How can a helical minibinder grip a surface of strands and loops where greasy side chains sit among hydroxyls, amides and acids? Covering the nonpolar groups sheds water favorably, but any polar group buried with them needs a new partner. That is the problem posed by this target, a phage protein, or possibly one domain of it.

Target sequence: MDEMLVYNKSFYPNDIFPRLDFSKIKKQLKLIDNDLSDFGSICIIEKEHYTISVNSIGEINVYYDLEYENKVYRIVYEIEKLFKSQVGRFSISTYRN

Starting binder, 63 residues: HDSPEEIKRGIRFLTVILQSIIRKLIAVSNIGNRSRGEEKEKRDLQEMVAAVTGKIIKRLGML

This is the structural model for those sequences.
């Protein structure tokens, strides 16, 4: 097979979208990856085997090669900590392709 | 320097993100009397659409 299995998952807070201070989130996110693309309301981390987007409505979208799933989940966990400091709880919705 | 395959893969991911953002923008735009928070959400989603679309166009120009 020429194509790796690729997963797209979304993570977002249950109930507090309008209350996010995304400027503070972006400041901390740049400590995790200082080479991210910052478009104001959305930031995108692009790597060879995975891409992570984070936006001002509290969504974390990931697209990754399956073999990098553990690494991606560890990074998402660190990003979730930034949101949980402001919003408390997250729900996980999995978008299967 | 990126290969055509890497560029196309990035476009596919960005397209999935854009579709999600557009669905949310349509939903919030259909609210009859939007709250202040919903108006901010709409503006943020519009900004996200513009940003992701611009990135897709830039990558398409690299093919």
């Amino acid at each position: 097979m020429d194509e790796m299995l690729v997963y797209n998952k979304s993570f977002y807070p249950n109930d507090i979208f309008p209350r996010l201070d995304f400027s503070k989130i972006k400041k901390q996110l740049k400590l995790i990856d200082n080479d991210l693309s910052d478009f104001g309301s959305i930031c995108i981390i692009e790597k060879e085997h995975y891409t992570i987007s984070v936006n001002s409505i509290g969504e974390i979208n990931v697209y990754y090669d399956l073999e990098y799933e553990n690494k991606v989940y560890r990074i998402v966990y660190e990003i979730e900590k930034l949101f949980k400091s402001q919003v408390g709880r997250f729900s996980i919705s999995t978008y299967r392709n | 320097h990126d290969s055509p395959e890497e560029i196309k893969r990035g476009i596919r991911f960005l397209t999935v993100i854009l579709q999600s953002i557009i669905r949310k923008l349509i939903a919030v735009s259909n609210i009859g009397n939007r709250s202040r928070g919903e108006e901010k959400e709409k503006r943020d989603l519009q900004e996200m659409v513009a940003a992701v679309t611009g990135k897709i166009i830039k990558r398409l120009g690299m093919l």

All structures and binding outcomes here are computed, not measured, and reflect how a structure prediction model judges each interface.

At the start, binder helix 1 rests F13 against target T51, V62 and Y63, while helix 2 sets M48 against target S41, I42, N55 and I57. Mutations always refer to the binder. Each variant is made from, and compared with, the parent sequence, meaning the best design so far.

Q: Is the V16→L + I17→K variant predicted to bind worse than the parent sequence?

A: Yes, far worse. In helix 1, V16 has no steady partner and I17 only grazes target I42 and S53. The variant has no reliable placement on the target. A charge near target I42 may be costly, but the two mutations are not separated.

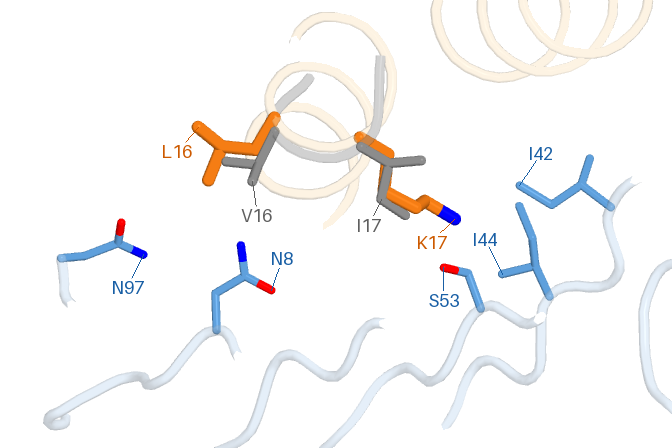
V16→L + I17→K overlaid on the parent's pose near target I42, S53 and N97, with old side chains gray, new ones orange and target residues blue. In every panel, a dashed line is a polar contact in that particular model; the text goes by what most predictions agree on, which may be fewer bonds.

Q: True or false: compared with the parent sequence, E41→F + D44→L changes predicted binding very little.

A: False; it deteriorates sharply. In helix 2, E41 lies against target F17, while D44 touches target S41 and hydrogen-bonds to S56. Leucine cannot make that bond, which may be one reason no convincing complex emerges.

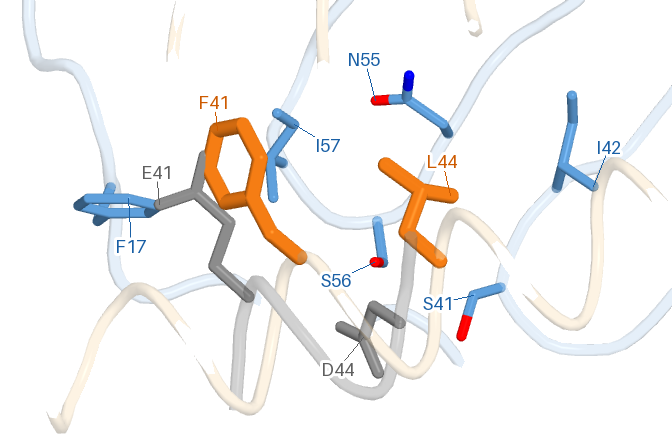
E41→F + D44→L with target F17, S41 and S56.

Q: Briefly: K24→N and predicted binding?

A: Improves it. K24, in helix 1, leans on target I57 and forms a salt bridge with E59. Asparagine keeps the I57 contact and hydrogen-bonds to E59 instead. Elsewhere, binder I17 settles on target S53, binder S20 bonds to target E59, and binder L45 replaces M48 against target I57. The shorter side chain may let the helices seat better. This variant becomes the parent sequence.

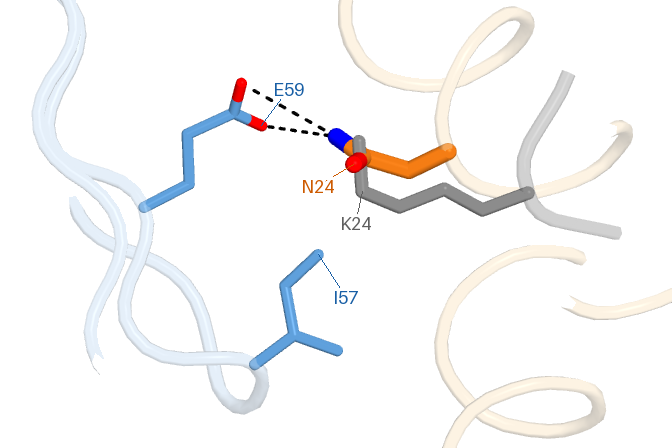
K24→N with target I57 and E59.

Q: Is the L14→E + M48→Y variant expected to bind worse than the parent sequence?

A: Yes, much worse. L14 in helix 1 just brushes target I44, and M48 in helix 2 fits against target S41, I42 and N55. The variant cannot be placed with confidence. Either an acid near a greasy patch or a rigid ring replacing flexible methionine could be responsible.

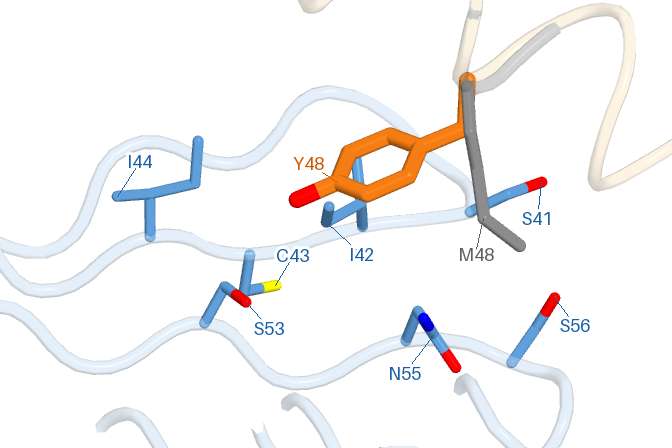
M48→Y overlaid on the parent's pose, with target S41, I42 and N55.

Q: True or false: I17→Q + S20→H + N24→H changes modelled binding very little.

A: False; it falls steeply. These helix 1 positions meet target S53, I57 and E59 in the parent, and the variant has no dependable bound arrangement. Disturbing the hydrogen bonds to target E59 while making position 17 polar may be too much.

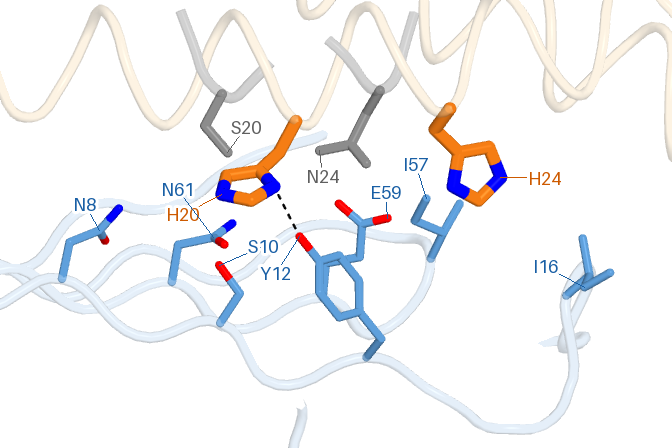
S20→H + N24→H with target I57, E59 and N61.

Q: Briefly: E6→V and predicted binding?

A: Impairs it severely. E6, early in helix 1, sits near the like charge of target E48, so removing the acid might seem helpful. Yet the variant finds no reliable position, and the contacts do not explain why.

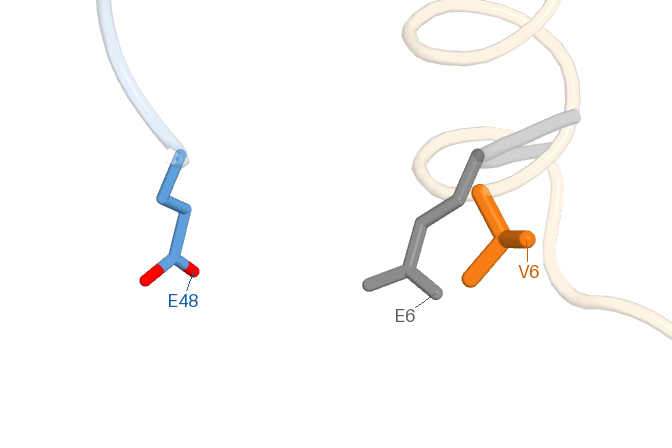
E6→V with target E48.

Q: Is the I17→M variant predicted to bind worse than the parent sequence?

A: Yes, it is worse. Methionine keeps the contact with target S53 and reaches I42. On helix 2, K55 gains contact with target I44, but D44 loses a hydrogen bond to target S41. That loss may outweigh the added packing.

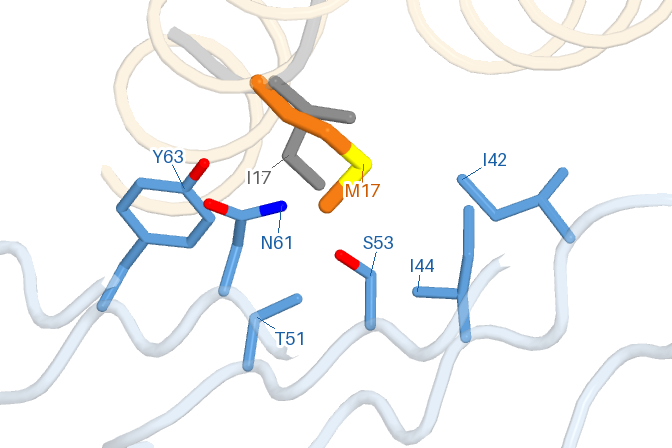
I17→M with target I42, I44 and S53.

Q: True or false: E47→K makes little difference to computed binding.

A: False; it deteriorates greatly. E47, in helix 2, hydrogen-bonds to target S41 in a loop. Lysine reverses the charge and cannot accept a hydrogen bond, a plausible reason why no trustworthy complex forms.

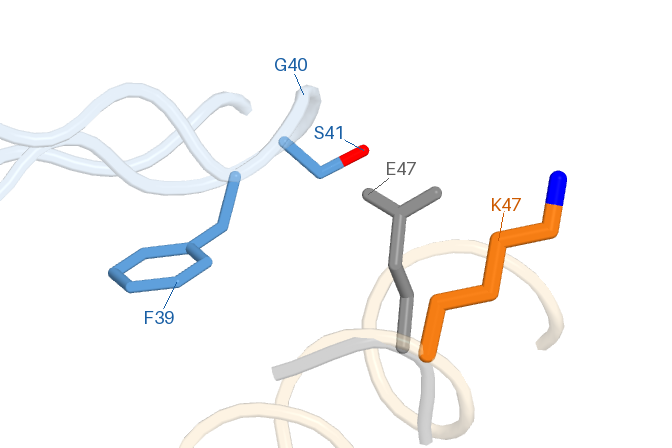
E47→K with target F39, G40 and S41.

Q: Briefly: F13→I + I17→H + E47→Y and predicted binding?

A: Impairs it badly. The mutations replace the ring lying on target T51 and Y63, the isoleucine on target S53 and the acid bonded to target S41. The variant's placement is uncertain, and no single mutation can be blamed.

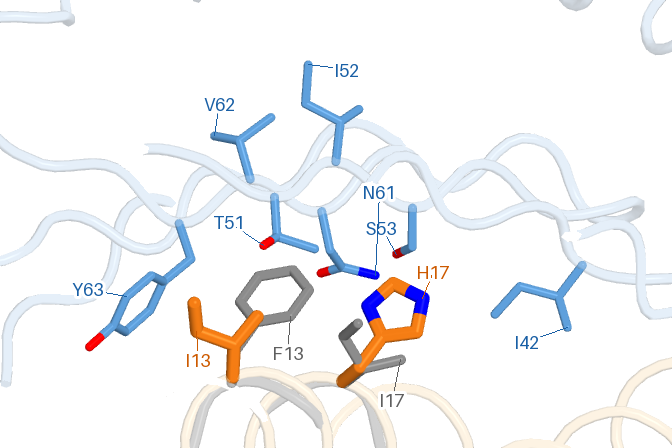
F13→I + I17→H overlaid on the parent's pose, with target T51, S53 and Y63.

Q: Is the S20→N variant expected to bind worse than the parent sequence?

A: No, it is about equivalent. Position 20 swaps its hydrogen bond from target E59 to N61, which binder F13 now also touches. This looks like an even trade, and the parent keeps S20.

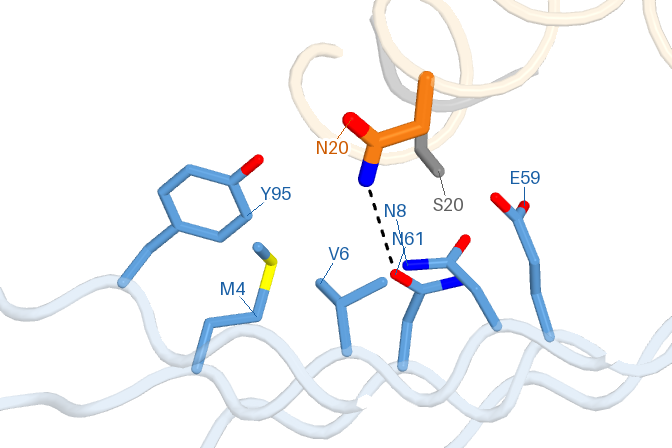
S20→N with target E59 and N61.

Q: True or false: E47→R changes predicted binding very little.

A: False; it drops sharply. As with lysine, the binder has no convincing placement. Both results suggest that the loop at target S41 prefers a hydrogen-bond acceptor to a long, positively charged donor.

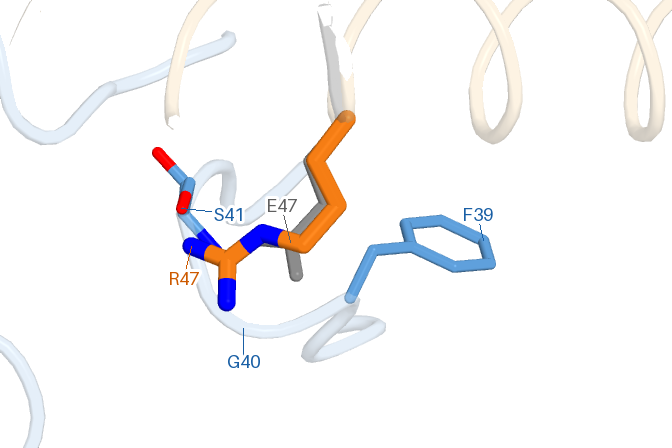
E47→R overlaid on the parent's pose, with target F39, G40 and S41.

Q: Briefly: N24→Y and modelled binding?

A: Impairs it greatly. N24 touches target I57 and bonds to E59, whereas tyrosine yields no reliable complex. Long but flexible lysine can occupy this position, so the trouble may be the ring's rigid bulk.

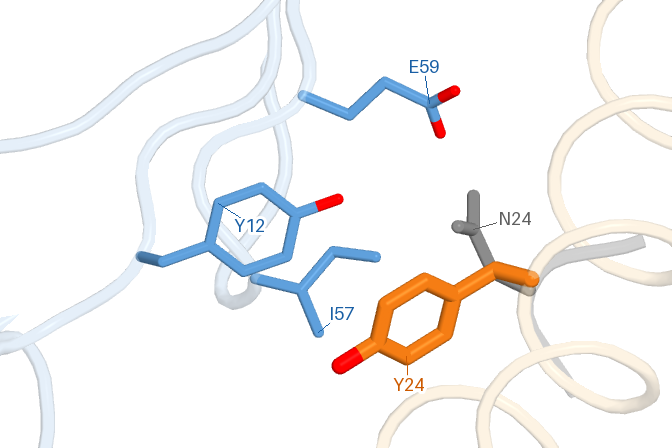
N24→Y overlaid on the parent's pose, with target Y12, I57 and E59.

Q: Is the I17→M + S20→D + N24→K variant predicted to bind worse than the parent sequence?

A: No, it is far better. M17 spreads across target I44, S53 and Y63. D20 hydrogen-bonds to target Y63 and Y95 in place of E59, and K24 regains its salt bridge with that glutamate. Earlier in helix 1, E6, R9 and R12 now rest on target E48, H49 and M4, respectively.

On their own, M17 and K24 each rank below the residue they replace here. The three may cooperate, with D20 holding the tyrosines while K24 takes target E59, but D20 is not tested alone. All three enter the parent sequence.

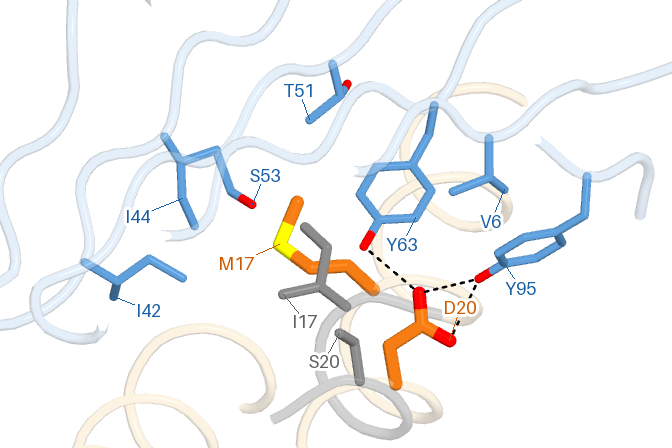
I17→M + S20→D with target I44, S53, Y63 and Y95.

Q: True or false: D20→M + K40→S + R59→K changes computed binding very little.

A: False; it deteriorates markedly. M20 touches target Y95 but gives up the hydrogen bonds to Y63 and Y95. In helix 2, position 40 stays marginal and K59 preserves the salt bridge to target E46. Binder R9, V16 and K55 also lose contacts. Removing D20 is the likeliest cause, though it is not isolated.

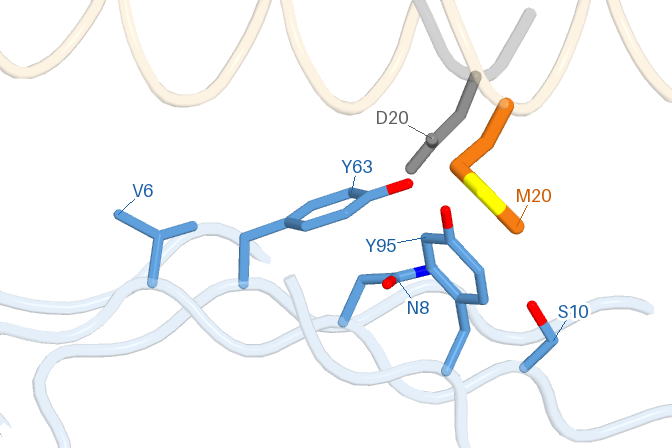
D20→M with target Y63 and Y95.

Q: Briefly: E6→V + R59→H and predicted binding?

A: Improves it. V6 stays against target E48 without the charge repulsion, and H59 replaces a salt bridge to target E46 with a hydrogen bond. Since E6→V alone fares badly in an earlier parent, the difference may lie in H59 or in the altered contacts of helix 1. Both mutations are carried forward.

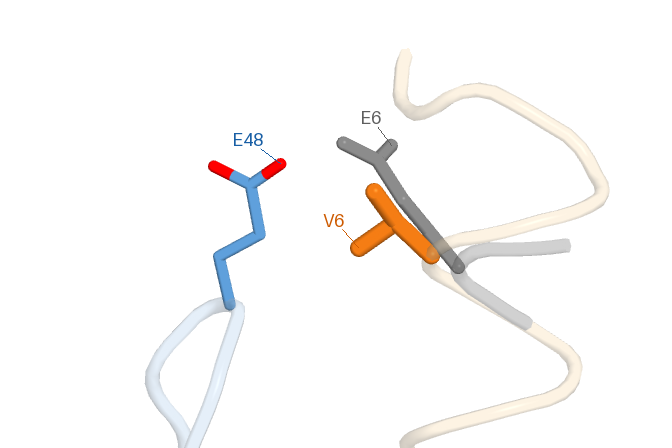
E6→V with target E48.

Q: Is the F13→D + E47→D + M48→W variant expected to bind worse than the parent sequence?

A: Yes, far worse. F13 nestles among target M4, H49, Y50, T51, Y63 and Y64, a largely aromatic setting that probably suits aspartate poorly. A shorter acid at 47 and a bulky ring at 48 may also upset the fit around target S41. With no credible complex, these effects remain guesses.

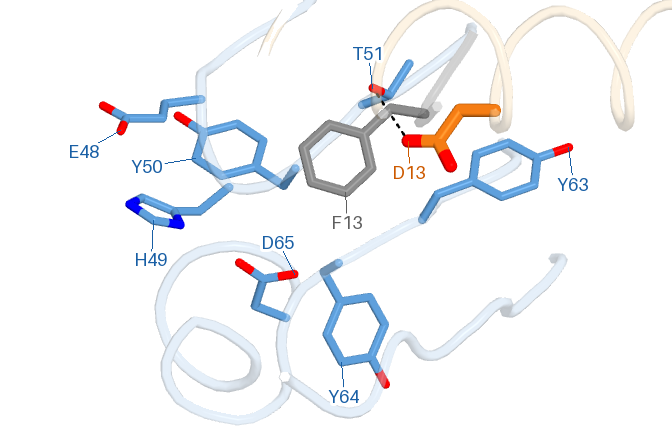
F13→D with target H49, Y50, T51, Y63 and Y64.

Q: True or false: R12→F + D44→H leaves predicted binding nearly unchanged.

A: False; it deteriorates severely. F12 adds target V6 to its M4 contact. H44 still bonds to target S56 but loses the packing and backbone hydrogen bond at S41. Binder R9 and E47 also lose their bonds to the backbone of target E48 and S41, respectively. Extra nonpolar contact apparently cannot repay these losses.

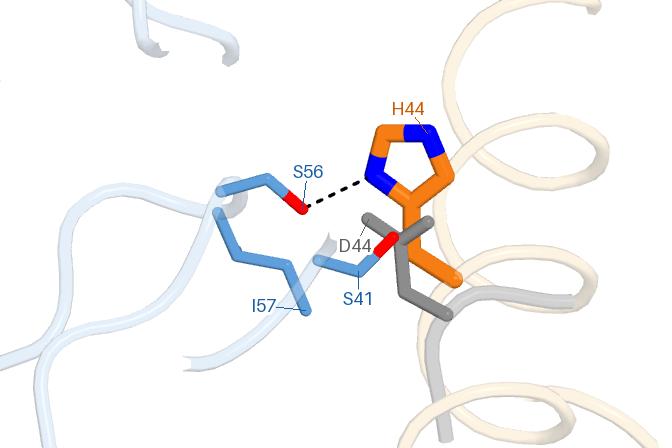
D44→H with target S41, S56 and I57.

Q: Briefly: M17→Y and modelled binding?

A: Impairs it greatly. Tyrosine trades methionine's packing for contact with target I42 and N61 and hydrogen bonds to S53 and N55. Binder R9 and F13 leave target H49, binder R12 leaves target M4, and binder D20 approaches the like charge of target E59. The ring seems to gain local bonds by displacing helix 1.

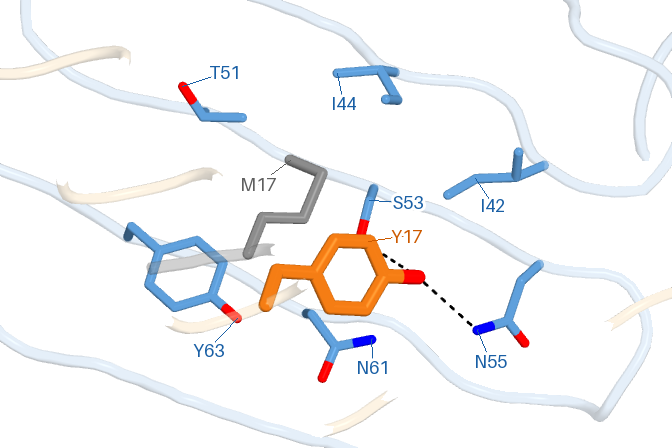
M17→Y with target I42, S53, N55 and N61.

Q: Is the R12→K + K55→S variant predicted to bind worse than the parent sequence?

A: Yes, it is worse. K12 stays on target M4 and adds a salt bridge to E3. In helix 2, K55 lies along target F39 and I44, bonds to S37 and pairs with E46, whereas serine scarcely reaches E46. Binder V16 and D44 also lose contacts. Shortening K55 probably costs more than the new salt bridge supplies.

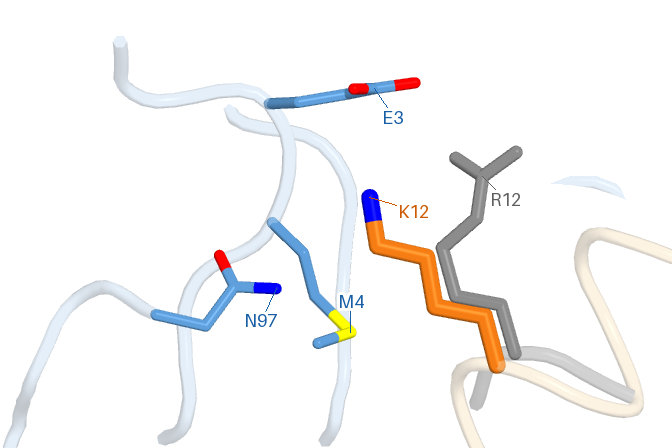
R12→K with target E3, M4 and N97.

The best design overall carries E6→V + I17→M + S20→D + R59→H, with position 24 back at lysine. It is predicted to bind far better than the start, through a confidently modelled interface.

Final sequence: HDSPEVIKRGIRFLTVMLQDIIRKLIAVSNIGNRSRGEEKEKRDLQEMVAAVTGKIIKHLGML

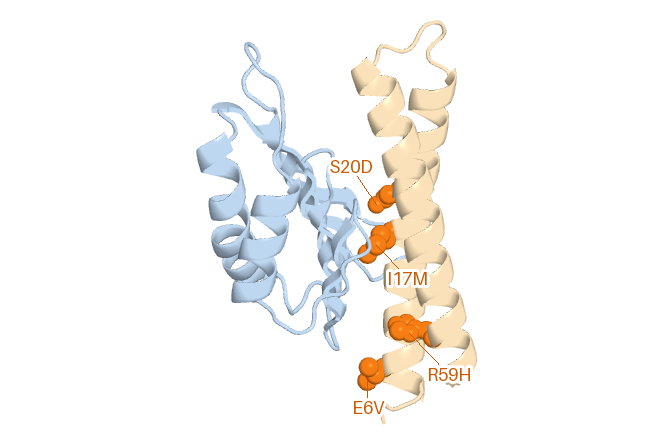
The whole final complex, with the target pale blue, the binder pale orange and side chains that differ from the start as orange spheres.

On helix 1, the predictions favor a nonpolar center flanked by polar partners. Aromatic F13 sits by target T51 and Y63, with V16 alongside and flexible M17 across target I44, S53 and Y63. D20 accepts hydrogen bonds from target Y63 and Y95, and K24 pairs with target E59; M17, D20 and K24 are favored as a set. At the other end, R9 pairs with target D65 and bonds to the backbone of target E48.

On helix 2, they favor the acids D44 and E47 at the target's S41 loop, pliable M48 against target I42, and long, positive K55 spanning target F39, I44 and E46. H59, bonded to target E46, is supported only together with V6 on helix 1.

The predictions argue against positive charge at binder position 47 and tyrosine at 17 or 24. Less certainly, since these mutations come in groups, they disfavor large rings at 48 and the loss of F13, D20, D44 or K55. They tend to reward a new contact only when the rest of both helices stays seated.